A nanobody against a betaproteobacterial thioredoxin-like fold protein

Target sequence: MRPPLPVALLFTTSGCPHCPGVKAALNTLLQEGAIASLETADASDDAKRAQALGVKSVPWFRIGEFEFEGAMTLGEMRMWATRAASASGLRDYFFEMLKSGRRGKVEDMIRADPQRSIALVDLMRDPEASMAIRLGIGAVLEEFQGSAIAAPMTPKLAELLHDPDPRNRADAAHFLSLIGDAEALKLLRGCLDHPDPEVREIAYDALSNPPS

Starting nanobody (VHH): QVQLQESGGGLVQAGGSLRLSCAASERTLRHVGIGWFRQGPGKEREFAAAISRTGRTTYYADSVKGRFTISRDNDKNTVYLQMNSLKPDDTAVYYCAALATGNLDALRPQEEYEYWGQGTQVTVSS

Computed backbone of the complex, before any changes:
């Protein structure tokens, strides 16, 4: 059974040079059956909703849960419509947000639904995930220290403590130390005799200096 | 997006001291190991010191051991290299670099450091 088609929302203004092209591309997606519906609104006429959604420039559009600003090709939009309808789309969106310096968007989405944090574990496992992406994940987890927001990651991180890639083992231990709840600390106590010395060092440090 | 910035270089007389700093543009340094490398005039870049992401493991080149101390302050998102008893042979451009690989039981080669600062000049006069 196919997942439901995403809905789209577009904000424009008069005189916006890129808005006609984005609107045409979204209408093409509608005609192709790639999106279920398209709502268009003028940011000047619907200013309260535009402000509530954080619309800062036009064209601003959303496909499913995924928000974008500026020009985008039809091919790129089609890709995002496919991703919005797929179980792995959130990982891909988080990748793009971290890559483009929009870490705050990732944090806001996870704060609104902590289960979304699981997509960060899927992202760290991606062999294309650069050091910059892994650093971005760490910064997101630092933002959530002292809260239970990132707790949904813990079972998936526990699996990675045994991963054949040493980067994944070390980062899993490091991310557990940032989450720092009772279950994460229990896992880290089991890591005190782990064969990887970096995992041992991270576990020792976390248990000596647990987050408040 | 990740940018490392060295500071604290300058001119100093032999026997003097300098403290170099490596800062990052965001709260990134606590997630990585940091190495200091140096390149003297007409020489290849060489390792000087490194510190693990927790700060509990440090490494030093034999040429600086006992004179240089690497440390980190995660609250300030900064790594320091304290350089004492400076010699003219310490004259170099000093670079900080970030390491994200998982195995810290041995000195890591410079090819495993992914991000590099622009460097800061240290000149030690005789």
């Amino acid at each position: 059974m196919r997942p439901p088609l995403p809905v789209a929302l577009l904000f424009t203004t008069s005189g916006c040079p890129h808005c006609p092209g984005v609107k045409a591309a979204l209408n093409t997606l509608l005609q192709e059956g790639a999106i279920a519906s398209l709502e268009t609104a003028d940011a000047s006429d619907d200013a309260k909703r535009a402000q509530a959604l954080g619309v800062k420039s036009v064209p601003w559009f959303r496909i499913g849960e995924f928000e974008f600003e500026g020009a985008m090709t039809l091919g790129e939009m089609r890709m995002w419509a496919t991703r919005a309808a797929s179980a792995s789309g959130l990982r891909d969106y988080f990748f793009e947000m971290l890559k483009s310096g929009r870490r705050g968007k990732v944090e806001d989405m996870i704060r609104a639904d902590p289960q979304r944090s699981i997509a960060l574990v899927d992202l760290m496992r991606d062999p294309e995930a650069s050091m910059a992406i892994r650093l971005g994940i760490g910064a997101v987890l630092e933002e959530f220290q002292g809260s239970a927001i990132a707790a949904p990651m813990t079972p998936k991180l526990a699996e990675l403590l045994h991963d054949p890639d040493p980067r994944n083992r070390a980062d899993a231990a490091h991310f557990l130390s940032l989450i720092g709840d009772a279950e994460a600390l229990k896992l880290l106590r089991g890591c005190l005799d782990h064969p990887d010395p970096e995992v041992r060092e991270i576990a020792y440090d976390a248990l000596s200096n647990p987050p408040s | 997006q990740v940018q490392l910035q060295e500071s604290g270089g300058g001119l100093v007389q032999a026997g003097g001291s300098l403290r170099l700093s490596c800062a990052a543009s965001e709260r990134t340094l606590r997630h990585v190991g940091i190495g200091w490398f140096r390149q003297g005039p007409g020489k290849e870049r060489e390792f000087a010191a490194a510190i693990s992401r927790t700060g509990r493991t440090t490494y030093y080149a034999d040429s600086v051991k006992g004179r240089f101390t690497i440390s980190r302050d995660n609250d300030k998102n900064t790594v320091y290299l304290q350089m004492n008893s400076l010699k003219p042979d310490d004259t170099a451009v000093y670079y900080c670099a970030a390491l994200a690989t998982g195995n810290l039981d041995a000195l890591r080669p410079q090819e495993e450091y992914e991000y590099w600062g622009q460097g800061t000049q240290v000149t030690v006069s005789s």

The target is a thioredoxin-like fold domain-containing protein from Betaproteobacteria, and the sequence shown may be one domain of it. The site is mostly helical. On one side, the target's M131, A132 and L135 form a nonpolar patch, with G138, E142 and H174 nearby. The other side is acidic, with D171, E198, E201 and D205, and is bordered by P166 and R167. The starting nanobody lays CDR1 across L135 and E142, sets CDR2 against the acidic side, and reaches both M131 and E198 with CDR3.

All structures and changes in binding described here are computational predictions, not laboratory measurements. Residues are numbered sequentially along each chain, without an antibody numbering scheme. Replacements are always in the nanobody, and each variant is built on and compared with the working design, meaning the best one so far.

The first variant combines H31Q and V32F in CDR1, and predicted binding is sharply reduced. In the starting design, H31 lies against the target's L135, G138 and E142 and hydrogen bonds to E142 and H174, while V32 rests on M131 and L135. The variant cannot be placed on the target with confidence, so its contacts are unknown. Glutamine may fail to reproduce the ring's fit, or phenylalanine may be too large for the space valine fills, but the two effects cannot be separated. The starting design remains the working design.

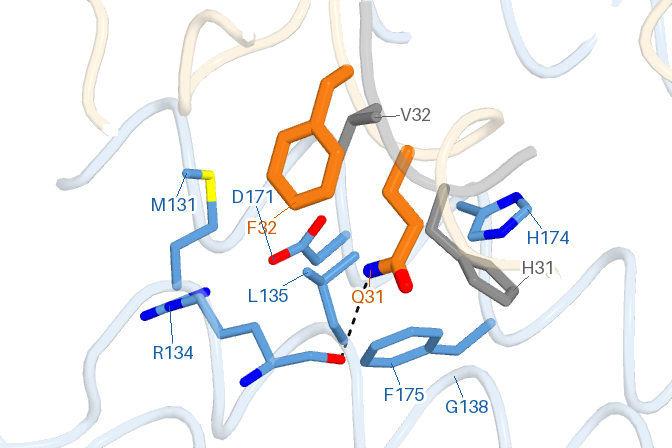
H31Q and V32F near the target's M131, L135, G138 and H174, with old side chains in gray, new ones in orange and target residues in blue. Here and below, any dashes link polar atoms that lie close in one sampled model; the description keeps to bonds found in a majority of the models.

L104I, in CDR3, leaves predicted binding essentially unchanged. Leucine only grazes the target's E198, and isoleucine makes no consistent contact. Exchanging similar nonpolar side chains at the margin of the interface seems to matter little, and L104 stays.

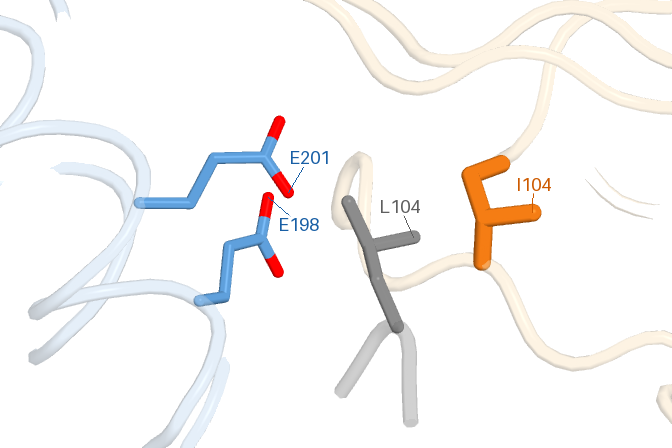
L104I beside the target's E198 and E201.

With R56T in CDR2, the modelled interaction gets weaker. Arginine stretches along the target's E201, Y204 and D205 and forms a salt bridge with D205. Threonine offers a hydrogen bond to E201 but loses the bridge and the packing. A short, neutral side chain is probably a poor substitute for a long, positive one on this acidic helix, so R56 is retained.

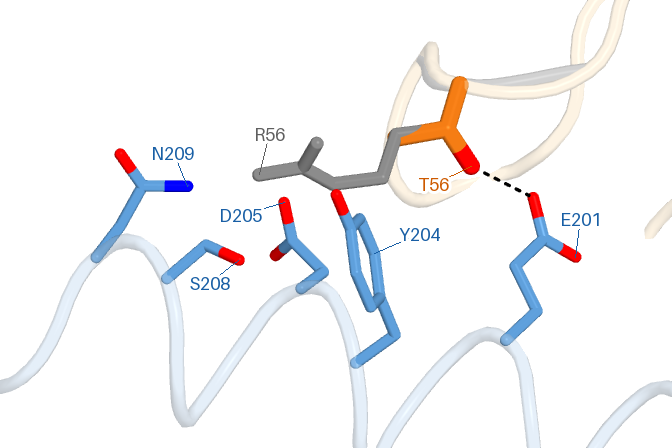
R56T and the target's E201, Y204, D205, S208 and N209.

A variant pairing R53H in CDR2 with L104P in CDR3 underperforms badly in silico. R53 forms salt bridges with the target's D171 and E198 and leans on H174, whereas L104 is barely in contact. No reliable binding arrangement emerges after the change. Histidine is shorter than arginine and mostly uncharged at neutral pH, so it would struggle to keep those bridges. Proline could also distort CDR3, which leaves the cause open. Neither replacement is kept.

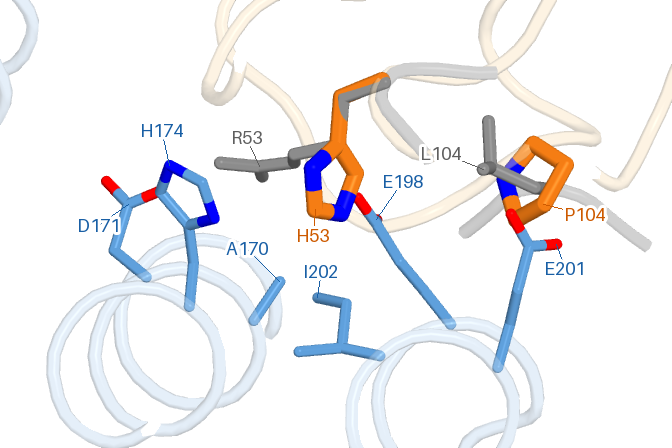
R53H and L104P, with the variant laid onto the earlier design's pose, near the target's D171, H174, E198 and E201.

Together, H31D in CDR1 and E114R in CDR3 are expected to hurt binding severely. Before the change, H31 hydrogen bonds to the target's E142 and H174, and E114 lies against M131. Afterwards the model finds no dependable placement for the nanobody. Aspartate would put a negative charge next to E142, a plausible source of repulsion, although the charge reversal at position 114 may also contribute. The pair is discarded.

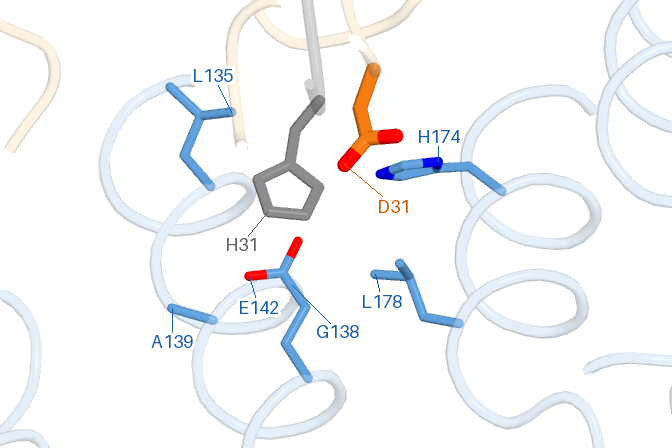
H31D among the target's L135, G138, E142, H174 and L178.

T54G, on its own in CDR2, makes the modelled interaction much weaker. Threonine hydrogen bonds to the target's E201 and fits against E201, I202 and D205. With glycine, the position of the whole nanobody becomes uncertain. Removing the side chain takes away both a hydroxyl and a small packing surface, and may loosen the loop as well. T54 therefore looks like an anchor, and it stays.

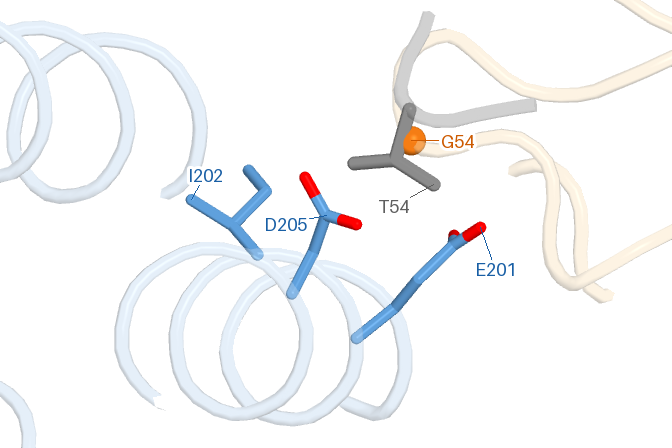
T54G next to the target's E201, I202 and D205.

Predicted binding is improved by T28V in CDR1 combined with T57S in CDR2. T28 only brushes the target's L135, while V28 settles against it. Valine has nearly the shape of threonine, with a methyl in place of the hydroxyl, which suits a leucine neighbour. At position 57, serine keeps the hydrogen bond that threonine makes to E201. The added nonpolar contact is a reasonable explanation, though neither replacement is tested alone. Both enter the working design.

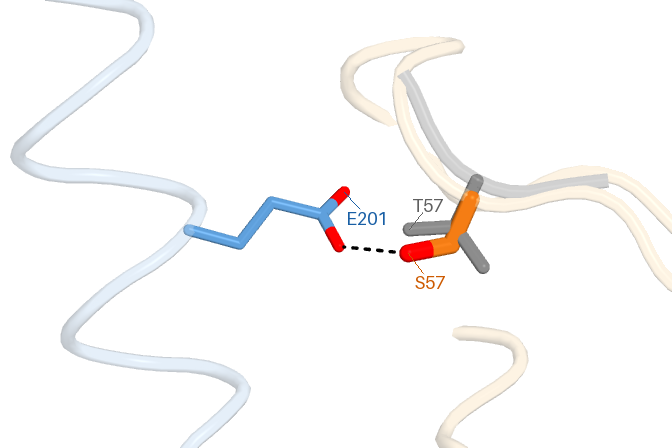
T57S beside the target's E201.

The CDR3 replacement T101N makes no appreciable difference to predicted binding. Threonine and asparagine both rest against the target's R167, so another small polar residue appears to serve equally well here. The working design keeps T101.

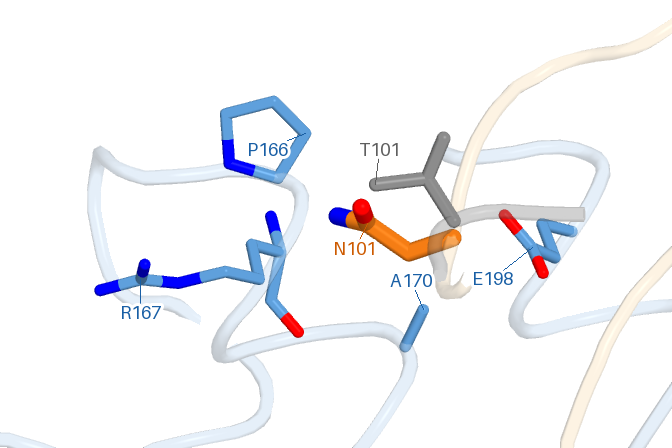
T101N with the target's P166, R167, A170 and E198.

The variant carrying G102V and E114D, both in CDR3, outperforms the working design in silico. G102 hydrogen bonds through its backbone to the target's E198 in the starting design, but by this stage hardly reaches it. With V102 that bond is present again, perhaps because valine restricts a backbone that glycine leaves flexible. The shorter D114 gives up glutamate's packing on M131 and only skims S130 and M131.

Neighbouring contacts shift too. The nanobody's N103 now lies against E198 and L104 against P166, while R53 loses its salt bridge to E198, A100 leaves M131 and T101 leaves R167. The gain may come from a resettling of the loop and cannot be assigned to either replacement. Both are carried forward.

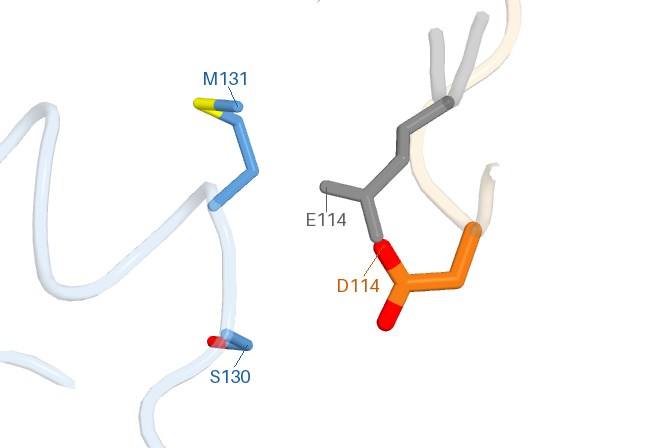
E114D near the target's S130 and M131.

R30I in CDR1 and R53K in CDR2 together reduce predicted binding. Isoleucine still touches the target's E142 and adds a backbone hydrogen bond to H174, but it cannot keep arginine's salt bridge to E142. Lysine preserves the bridge to D171 and the contact with H174, while losing the one with A170. Elsewhere, the nanobody's R27 pairs with E142, H31 gains contact with L135 and A100 with M131, but L104 slips off P166 and Y115 off A132. The lost charge at position 30 and the reduced packing at 53 are both possible causes. Both arginines stay.

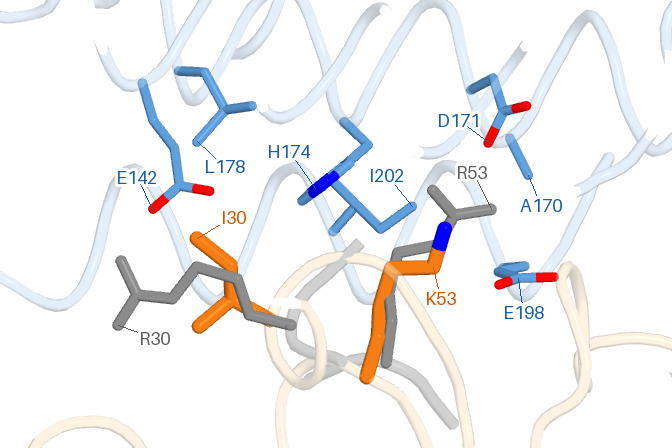
R53K and R30I with the target's E142, A170, D171, H174 and L178.

When R53H is combined with Y115R in CDR3, the modelled interaction gets far weaker. H53 hydrogen bonds to the target's H174 and touches H174 and I202, but arginine's salt bridge to D171 is gone. Y115 covers M131, A132 and L135, whereas R115 reaches only M131. The nanobody's R56 also loses its bridge to D205, and V32 and T54 lose packing, despite new contacts from A100 and V102. Removing a positive charge from the acidic side while adding one to the nonpolar patch probably suits neither surface. The working design stands.

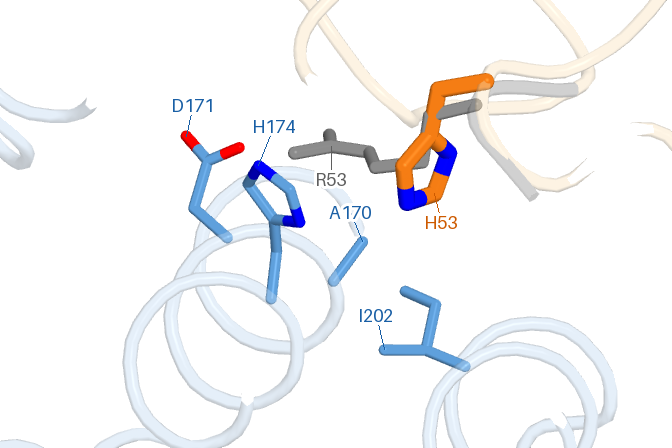
R53H and the target's A170, D171, H174 and I202.

Y115H alone is expected to help binding. Histidine keeps tyrosine's contacts with the target's M131 and A132 but does not reach L135. Elsewhere in CDR3, T101 returns to R167, while N103 and L104 lose their packing on E198 and P166. A smaller ring may let the loop sit more comfortably, but the contacts do not clearly explain the gain. H115 joins the working design.

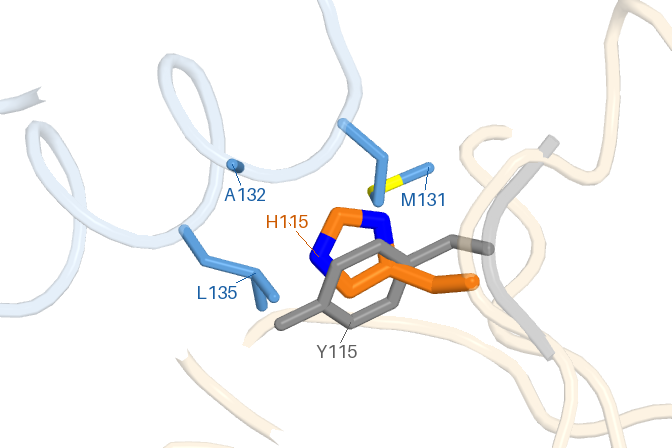
Y115H at the target's M131, A132 and L135.

Predicted binding drops steeply with H31F and H115R. H31 hydrogen bonds to the target's E142, H174 and the backbone of G138. Phenylalanine can make none of these bonds and instead lies among R134, L135, H174 and F175. R115 has no lasting contact where histidine meets M131 and A132. The nanobody also loses the contact of V2 with L135 and the salt bridges from E26 to R103 and from R30 to E142. CDR1 appears to be displaced, but either replacement could contribute, and both histidines are retained.

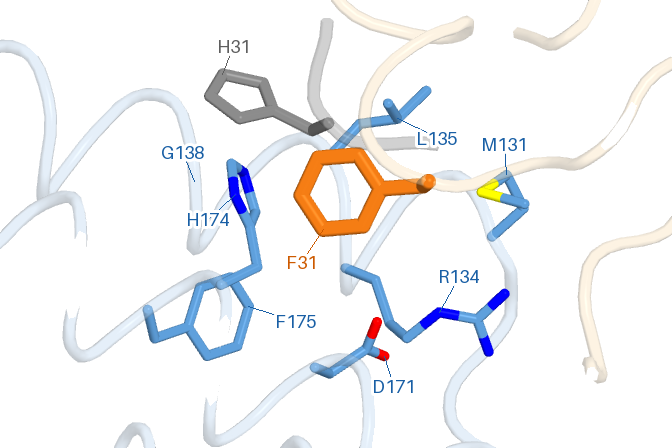
H31F among the target's R134, L135, G138, H174 and F175.

T101F underperforms the working design in silico. By now, T101 lies against the target's P166 and R167 and hydrogen bonds to E198. Phenylalanine touches the same residues but has no hydroxyl for that bond. Given the neutral result with asparagine in an earlier background, this position seems to prefer a small polar side chain to a large nonpolar ring. T101 stays.

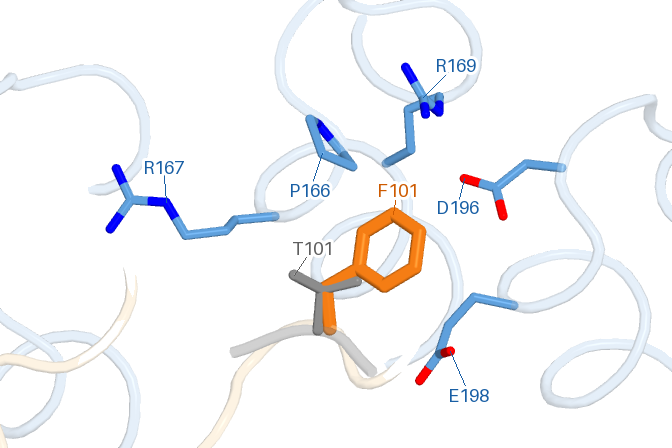
T101F near the target's P166, R167, D196 and E198.

The combination of R30Y in CDR1 and L99W in CDR3 is expected to hurt binding considerably. Tyrosine lies against the target's E142 and L178 but gives up the salt bridge to E142. Tryptophan, for all its bulk, makes only the same glancing contact with M131 as leucine. The nanobody's R27 pairs with E142 and D114 meets M131, while E26 loses R103 and H115 loses A132. As with R30I, the bridge from R27 does not rescue the variant, although crowding by W99 could also be responsible. The pair is set aside.

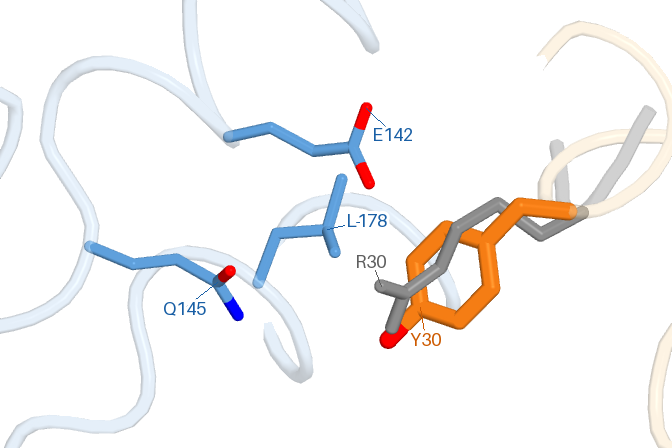
R30Y beside the target's E142, Q145 and L178.

With T101K and E112Q, both in CDR3, predicted binding is greatly reduced. Lysine holds none of threonine's contacts with the target's P166, R167 and E198, and position 112 makes no persistent contact as either glutamate or glutamine. The nanobody's R53 also leaves A170, while D114 gains M131. Lysine may be too long here or be repelled by R167, but an indirect effect of E112Q on the loop cannot be excluded. Neither is adopted.

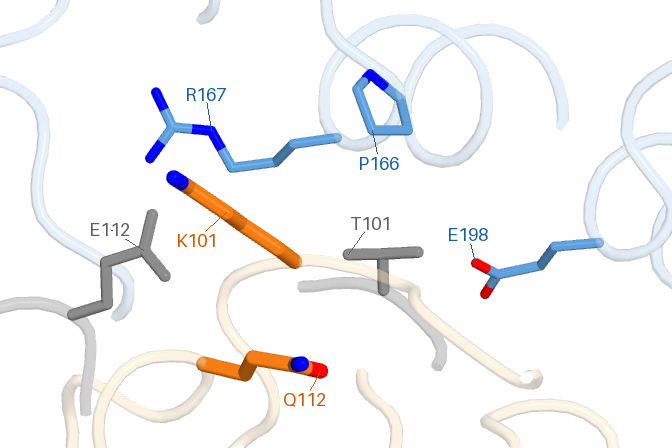
T101K and E112Q, with the target's P166, R167 and E198.

The best design overall is the working design reached with Y115H, carrying T28V, T57S, G102V, E114D and Y115H. Its predicted binding is much improved over the start, and its interface is modelled with confidence.

Final nanobody: QVQLQESGGGLVQAGGSLRLSCAASERVLRHVGIGWFRQGPGKEREFAAAISRTGRSTYYADSVKGRFTISRDNDKNTVYLQMNSLKPDDTAVYYCAALATVNLDALRPQEEYDHWGQGTQVTVSS

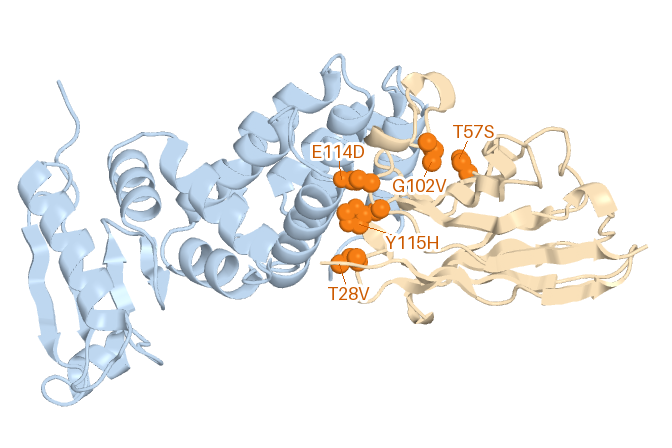
The whole final complex, with the target in pale blue, the nanobody in pale orange and the side chains that differ from the start as orange spheres.

On the target's acidic side, the predictions favor positive charges and small hydroxyl side chains. The nanobody's R53 pairs with D171 and R56 with D205, while S52, T54 and S57 hydrogen bond to E201. The evidence is most direct for T54 and R56, each tested alone. The target's E198 takes hydrogen bonds from T101 and the backbone of V102, and position 101 does best with a small polar residue.

Around the target's M131, A132 and L135, the predictions favor compact side chains: the nanobody's V2, V28 and V32, with histidine preferred to tyrosine at 115. Beside this patch, H31 supplies hydrogen bonds to G138, E142 and H174, R30 pairs with E142, and E26 with R103.

The modelled results argue against glycine at nanobody position 54, a short neutral residue at 56 and a bulky nonpolar ring at 101. They also discourage replacing R30, H31 or R53, and introducing lysine at 101 or arginine at 115, although those changes are seen only in pairs and their individual costs remain uncertain.